Client: The target is a type II bacterial toxin-antitoxin system ParE-like toxin domain-containing protein: MALKILSTPTFNRVVKKMPARDKKVVDQVVMEITAAPAIGKEKKGDLAGVFVFKFKINKQETLLAYRLLPDKRKPQEVVLLNIGSHENFYTIMKR

The starting antibody Fv, numbered sequentially along each chain, is: VH: QVQLVQSGAEVKKPGASVKVSCKASGYTFTDYYIHWVRQAPGQGLEWMGYIHPKDGVTNYHQNFKDRVTMTRDTSISTAYMELSRLRSDDTAVYYCARDILPQIGQGFFDPWGQGTTVTVSS VL: DIVMSQSPSSLSASVGDRVTITCKSSQSLVFGFSGTNFLAWYQQKPGKSPKLLIYWADDLESGVPDRFSGSGSGTDFTLTISSLQPEDFATYYCQQAMYPPTFGQGTKLEIK

Structure prediction before any mutation:
């Protein structure tokens, strides 16, 4: 079963600036999320319904935020929200 | 050097279970997914599933999900694969393998353990 | 599951020969933002575990001799050994990494 993948302009801008090798890592992370959508940690509070998956690019911890639509139990779509380092990731997400 | 060392060969009867261990060294065990792949005699390779050692999250191939359990013990850097209700066609060499990328299941494997032969005979 | 078909199933060659092995997938292996192919090649010698040679279709793994190369895109992929050496005797597998991972049936390379 293949989930549809959607992405926000914020996500797209960050990925567009990445070196080709780093984009390959992002692509594998996105593939893994479509195969196992619950792999990210579901956030609470202001970010309820947002899942965050942690991984490394060039030994730097990187976060990918996504939502599952219409709901997490029977998702049909993955919406890629943001990707970035820990320092600015949650600040951008709460704006 | 990164190394995966597996437990020794097993001979089992149909209906029994087998648990294969895979001890990791030379890297941070919790950083990389461990995959399990088997190879029946004279046959190709068959992916069984993975475990992420950091949190124990698993993903099993549909063909095995009713019979396989993958676990780990982070205190001894060891992953385990248990296959129950064995049949003669489960006779194979069972490999653990590390994902090439940290913190994600890229799905490419390096290094591999040396393999554990499991023979299921009546 | 994506079916991976290798050709030939076996071949004989002499030291110094150029060898090609093909792999065909039942679906395109191009995914995501990079246009990269999710395809790897492994070498397995008798009684040994597989060894990763090439990943993402054409990226050579560290420590693998440069006589090995990968090419292809989408559904059709090729592993090439430019000048066969005695230690290249093995079975070669292609493998796709779009979950669940699946392997080709293997190509056994024998010295003539």
């Amino acid at each position: 079963m293949a989930l549809k993948i959607l992405s926000t302009p914020t996500f797209n801008r960050v990925v567009k600036k990445m070196p080709a090798r780093d984009k390959k890592v992002v692509d594998q992370v996105v593939m893994e999320i479509t195969a196992a959508p619950a792999i990210g940690k579901e956030k609470k509070g202001d970010l309820a319904g947002v899942f965050v998956f942690k991984f490394k690019i060039n030994k730097q911890e990187t976060l990918l935020a996504y939502r599952l639509l219409p709901d997490k139990r029977k998702p049909q779509e993955v919406v890629l929200l943001n990707i970035g380092s820990h320092e600015n990731f949650y600040t951008i997400m709460k704006r | 050097q990164v190394q995966l060392v597996q437990s020794g060969a097993e001979v089992k009867k149909p209906g029994a279970s087998v648990k294969v261990s895979c001890k990791a060294s030379g890297y941070t065990f919790t950083d990389y997914y461990i995959h399990w792949v088997r190879q029946a005699p004279g046959q190709g390779l068959e992916w069984m599933g993975y475990i992420h050692p950091k949190d124990g999250v698993t993903n099993y191939h549909q063909n095995f999900k009713d019979r396989v359990t993958m676990t780990r013990d982070t205190s001894i850097s060891t992953a385990y694969m248990e296959l129950s209700r064995l049949r003669s066609d489960d006779t194979a060499v069972y490999y653990c393998a590390r994902d090439i990328l940290p913190q994600i299941g890229q799905g490419f494997f390096d290094p591999w353990g040396q393999g554990t032969t499991v023979t299921v005979s009546s | 599951d994506i079916v991976m078909s290798q050709s030939p199933s076996s071949l004989s060659a002499s030291v110094g020969d150029r060898v090609t092995i093909t792999c065909k997938s039942s679906q395109s292996l191009v995914f995501g933002f990079s246009g990269t192919n999710f395809l790897a090649w492994y070498q397995q010698k008798p009684g040994k575990s597989p060894k990763l040679l090439i990943y993402w279709a054409d990226d050579l793994e560290s420590g693998v001799p440069d006589r090995f190369s990968g090419s292809g895109s989408g559904t059709d992929f090729t592993l090439t050994i430019s000048s066969l050496q005695p230690e290249d005797f093995a079975t070669y597998y292609c493998q796709q990494a779009m979950y669940p991972p699946t392997f080709g049936q293997g190509t056994k390379l024998e010295i003539k």

Consultant: All structures and binding outcomes here are computed predictions, not measurements.

Client: What does light-chain S34F do? Ser34 touches the target's Lys23 and Lys24 and hydrogen-bonds to its Asp27.

Consultant: Predicted binding is much stronger, and this mutant becomes the parent sequence. Phe34 loses the side-chain hydrogen bond but keeps the backbone one, lying against target Val15, Lys23, Val26 and Asp27. Covering those nonpolar valines probably outweighs the loss.

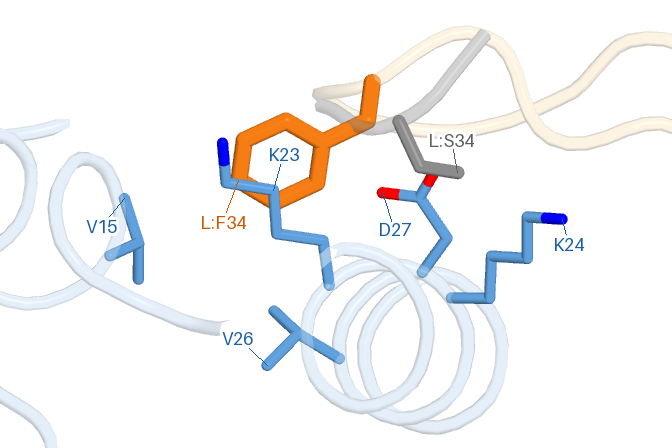
Light-chain S34F, with the old side chain gray, the new one orange, and target residues including Val15, Val26 and Asp27 blue. Here and below, any dashes link polar atoms that lie close in one sampled model; the text follows the consensus of the predictions, so the two can differ.

Client: And light-chain F33Y? Phe33 meets target Ser7 and Phe11, with a backbone hydrogen bond to Asp27.

Consultant: The swap is predicted to be harmless but no help, so Phe33 stays. Tyrosine also reaches target Val15 and hydrogen-bonds to Asn12, additions that bring no evident benefit.

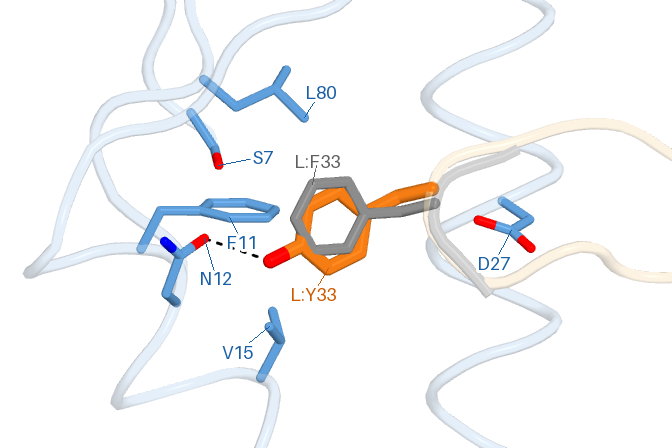
Light-chain F33Y beside target Ser7, Phe11, Asn12 and Val15.

Client: What about light-chain F34D, replacing the ring against target Val15, Lys23, Val26 and Asp27?

Consultant: That mutant is a poorer predicted binder. Aspartate touches target Lys23 and Lys24 but leaves the valines, much like the original serine, which suggests that this spot rewards hydrophobic bulk.

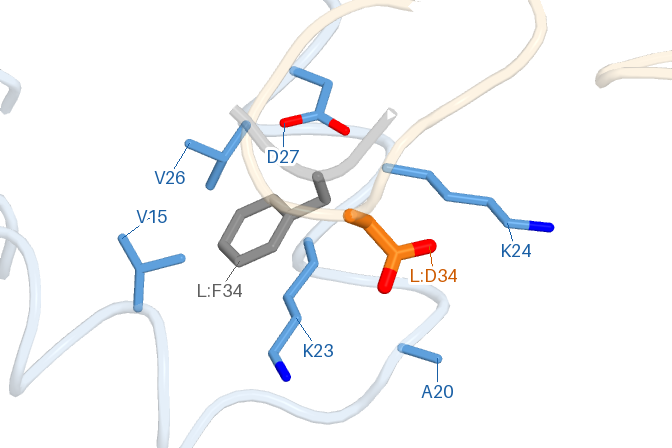
Light-chain F34D with target Val15, Lys23, Lys24 and Val26.

Client: Heavy-chain Gly105 hydrogen-bonds through its backbone to target Gln28 and Glu32. How does G105R fare?

Consultant: It is predicted to be helpful and joins the parent sequence. Arginine preserves those bonds and rests its side chain against Glu32. The added surface, and a positive charge near an acid, may explain the gain.

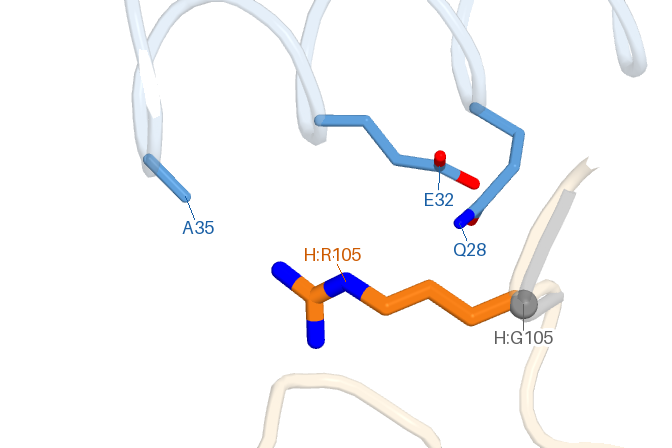
Heavy-chain G105R near target Gln28, Glu32 and Ala35.

Client: Suppose heavy-chain Q106E comes with light-chain T36D and D59E. On the target, Gln106 hydrogen-bonds to Gln28, Thr36 touches Lys24 and hydrogen-bonds to Asp27, and Asp59 forms a salt bridge with Lys24.

Consultant: Predicted binding is far weaker, and the modelled complex is too uncertain to describe its contacts. Placing an acid beside target Asp27 could cause repulsion, but no single swap can be blamed.

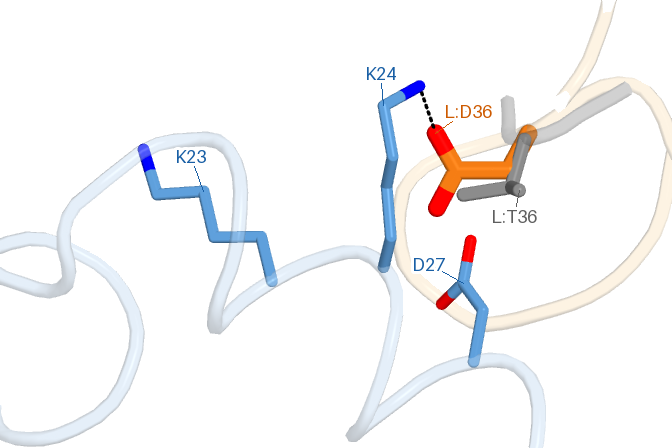
Light-chain T36D with target Lys23, Lys24 and Asp27.

Client: What happens with heavy-chain Q103G, where glutamine leans on target Lys56?

Consultant: Predicted binding is essentially unchanged, and the parent sequence stands. Glycine only grazes target Phe53, and light-chain Phe31 loses touch with target Ile5. The glutamine side chain apparently contributes little.

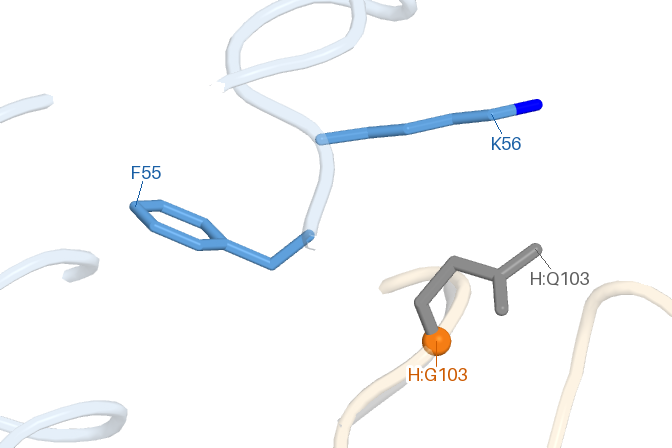
Heavy-chain Q103G near target Phe55 and Lys56.

Client: Light-chain Phe31 sits against target Ile5, Val30 and Met31. What comes of F31I?

Consultant: This mutant is a much poorer predicted binder. Isoleucine retains only Met31, and the salt bridge from heavy-chain Asp31 to target Lys56 disappears. Although hydrophobic, the smaller, branched side chain probably cannot span the patch as the ring does.

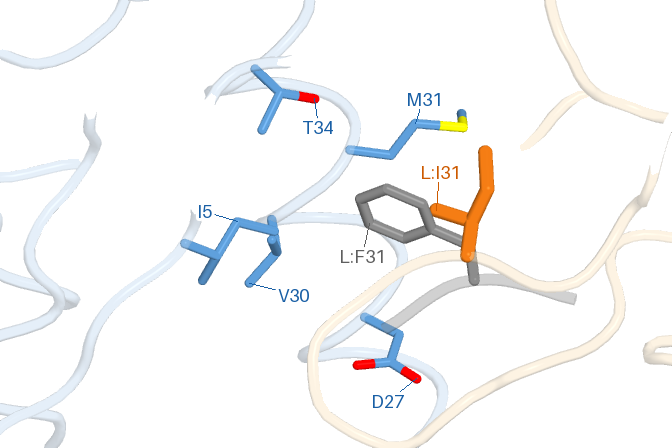
Light-chain F31I beside target Ile5, Val30 and Met31.

Client: How about heavy-chain R105L with light-chain G32A and G35R? Arg105 lies against target Glu32, with backbone bonds to it and Gln28, while both glycines just brush target Asp27.

Consultant: Together they are predicted to be very harmful. Leu105 keeps arginine's contacts, Ala32 has no lasting partner, and Arg35 hardly reaches Asp27. Heavy-chain Ile104 trades target Glu32 and Phe53 for Phe55. These shifts don't readily explain so large a drop. The glycines may permit a loop shape that other residues strain, but their effect isn't isolated.

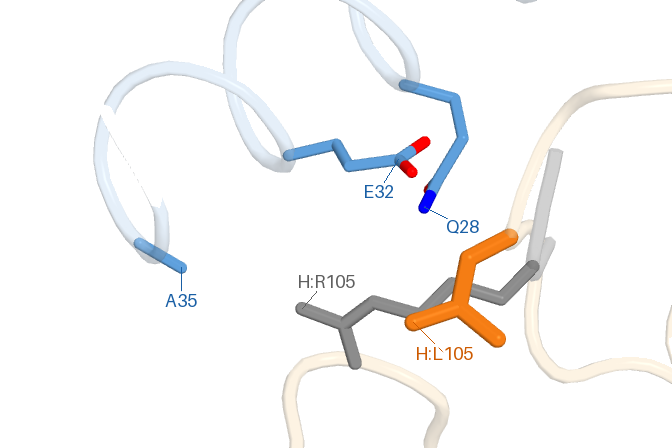
Heavy-chain R105L with target Gln28, Glu32 and Ala35.

Client: Heavy-chain Leu101 makes only glancing contact with target Val25. What does L101W give?

Consultant: Weaker predicted binding. Tryptophan settles against Val25 and hydrogen-bonds to the backbone of target Lys56, but heavy-chain Ile104 loses target Val29. The large ring may make its contacts at the expense of the surrounding loop's fit.

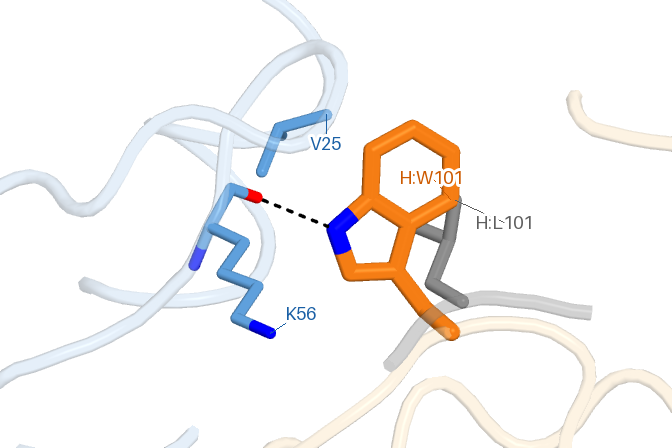
Heavy-chain L101W with target Val25 and Lys56.

Client: And heavy-chain Q106L? The glutamine both touches and hydrogen-bonds to target Gln28.

Consultant: The swap is predicted to be harmful. Leucine still meets Gln28, but its side chain cannot hydrogen-bond, and heavy-chain Ile104 again loses target Val29. A polar partner seems to suit Gln28 better.

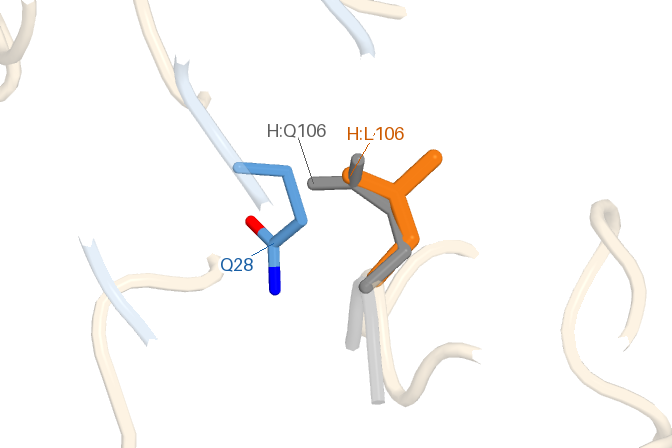
Heavy-chain Q106L beside target Gln28.

Client: Take heavy-chain I104Q with light-chain F33L and M98Y. On the target, Ile104 contacts Gln28, Val29, Glu32 and Phe53, and Met98 contacts Met31. Phe33 now touches Ile5, Ser7, Phe11 and Leu80, with its backbone bonded to Asp27.

Consultant: This mutant is a better predicted binder, and all three swaps enter the parent sequence. Among those target residues, Gln104 keeps only Glu32, Leu33 keeps Phe11 and the Asp27 bond, and Tyr98 stays on Met31. Heavy-chain Arg105 loses its backbone bond to target Gln28 but gains a salt bridge with Glu32, while heavy-chain Leu101 reaches Gln28. That salt bridge may help offset the lost packing, though the credit belongs to the swaps as a set.

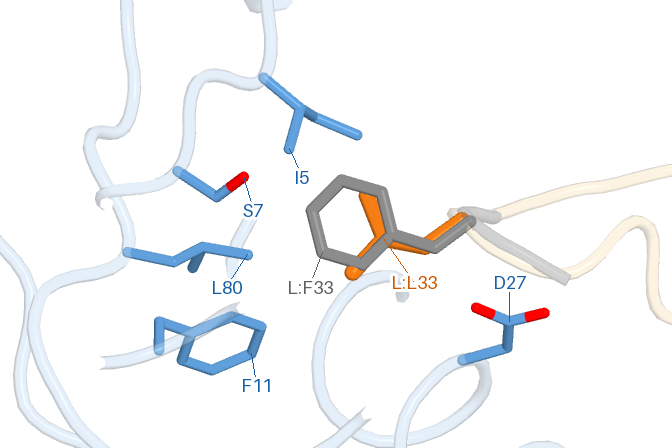
Light-chain F33L among target Ile5, Ser7, Phe11, Asp27 and Leu80.

Client: Heavy-chain Asp31 now only skims target Lys56. What follows from D31G?

Consultant: Predicted binding stays about level, so the swap isn't carried forward. Glycine makes no consistent target contact, and there was probably little to lose.

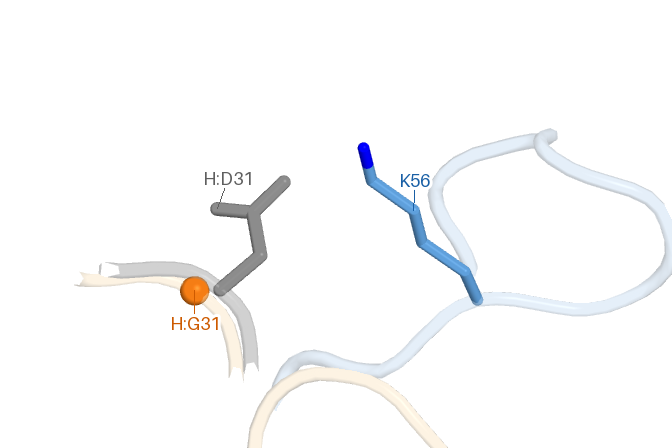
Heavy-chain D31G near target Lys56.

Client: What of heavy-chain Q104D and Q106I with light-chain D59E? The glutamines touch target Glu32 and Gln28 respectively, and Asp59 pairs with target Lys24.

Consultant: The combination is predicted to be harmful. Asp104 brings negative charge close to Glu32, which loses its salt bridge with heavy-chain Arg105. Ile106 still touches Gln28, and Glu59 still pairs with Lys24. Repulsion is a plausible cause, but removing Gln106 may also matter, as it did with leucine.

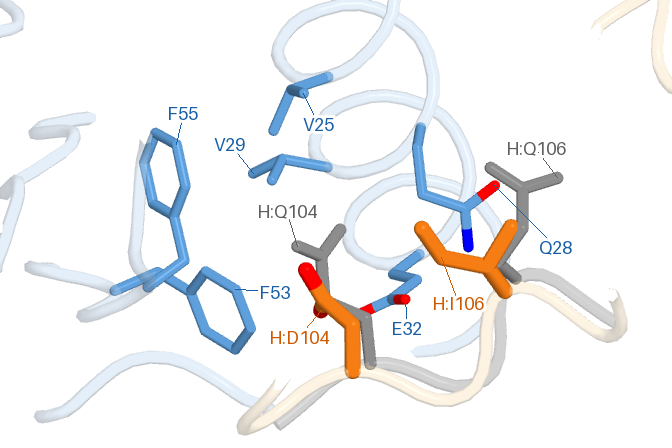
Heavy-chain Q104D and Q106I with target Gln28, Val29, Glu32 and Phe53.

Client: Consider heavy-chain R105G with light-chain F34M and F38N. On the target, Arg105 pairs with Glu32, Phe34 covers Val15, Lys23, Val26 and Asp27, and Phe38 meets Gln28 and Met31.

Consultant: The result is a far poorer predicted binder. Gly105 holds Glu32 only through its backbone, and Asn38 scarcely reaches the ring's former partners, whereas Met34 keeps all of Phe34's. That points toward the losses at 105 and 38, without clearing methionine.

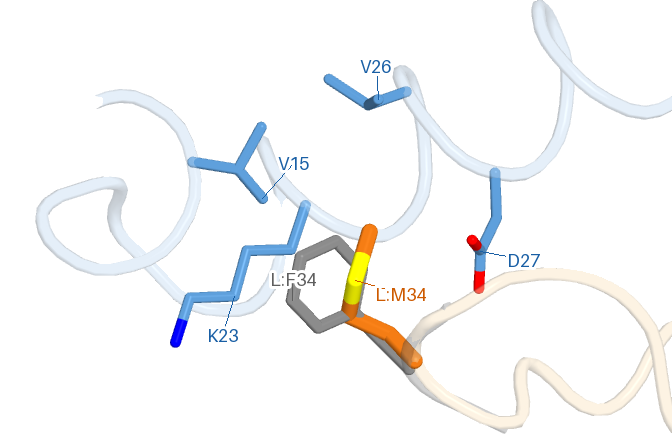
Light-chain F34M against target Val15, Lys23, Val26 and Asp27.

Client: And light-chain F31M, T36E and F38L? On the target, Phe31 touches Ile5, Val30 and Met31, Thr36 touches Lys24 and bonds to Asp27, and Phe38 touches Gln28 and Met31.

Consultant: Predicted binding is much weaker, and the antibody sits differently on the target. Met31 of the light chain meets target Leu69 and Val79, Glu36 touches target Pro9 and hydrogen-bonds to Thr10, and Leu38 brushes target Leu6. Changing several anchors at once probably undermines the original arrangement.

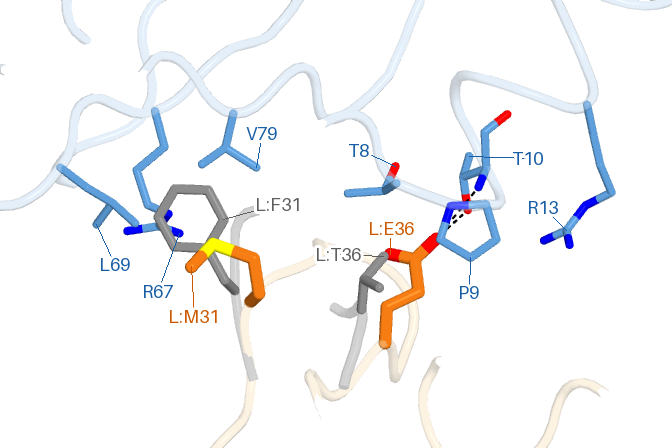
Light-chain F31M and T36E, with the old binder laid onto the new pose, near target Pro9, Thr10, Leu69 and Val79.

Client: Which sequence comes out best overall?

Consultant: The one carrying heavy-chain I104Q and G105R with light-chain F33L, S34F and M98Y. It is a far better predicted binder than the start, and its interface is modelled with confidence: VH: QVQLVQSGAEVKKPGASVKVSCKASGYTFTDYYIHWVRQAPGQGLEWMGYIHPKDGVTNYHQNFKDRVTMTRDTSISTAYMELSRLRSDDTAVYYCARDILPQQRQGFFDPWGQGTTVTVSS VL: DIVMSQSPSSLSASVGDRVTITCKSSQSLVFGLFGTNFLAWYQQKPGKSPKLLIYWADDLESGVPDRFSGSGSGTDFTLTISSLQPEDFATYYCQQAYYPPTFGQGTKLEIK

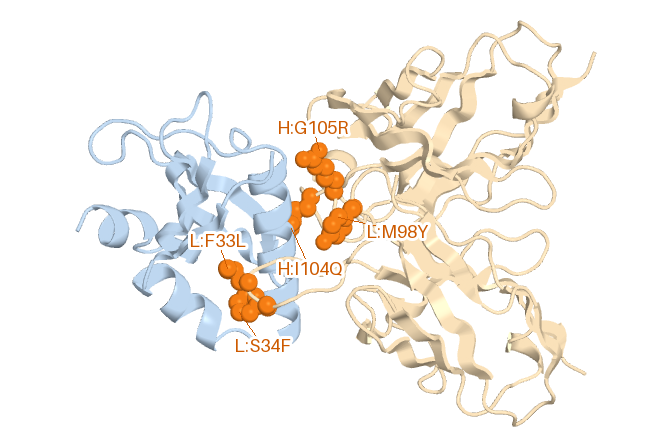
The whole final complex, with the target pale blue, the binder pale orange, and side chains that differ from the start as orange spheres.

Client: So what does this target want from a binder?

Consultant: The predictions favor a grip along the target helix running from Lys23 through Glu32. In the light chain's first binding loop, they favor phenylalanine at 31 for target Ile5, Val30 and Met31, and at 34 for target Val15 and Val26. That loop's backbone and Thr36 hydrogen-bond to target Asp27, while position 33 tolerates tyrosine or, in combination, leucine. The best design also keeps light-chain Phe38 against target Gln28 and Met31, and light-chain Asp58 and Asp59 paired with target Lys24.

In the heavy chain, the predictions favor arginine at 105 for target Glu32 and glutamine at 106 for target Gln28. They disfavor isoleucine at light-chain 31, small polar residues at light-chain 34, and tryptophan at heavy-chain 101. The combined swaps also suggest, less firmly, keeping the light-chain glycines at 32 and 35 and avoiding acids beside target Asp27 and Glu32.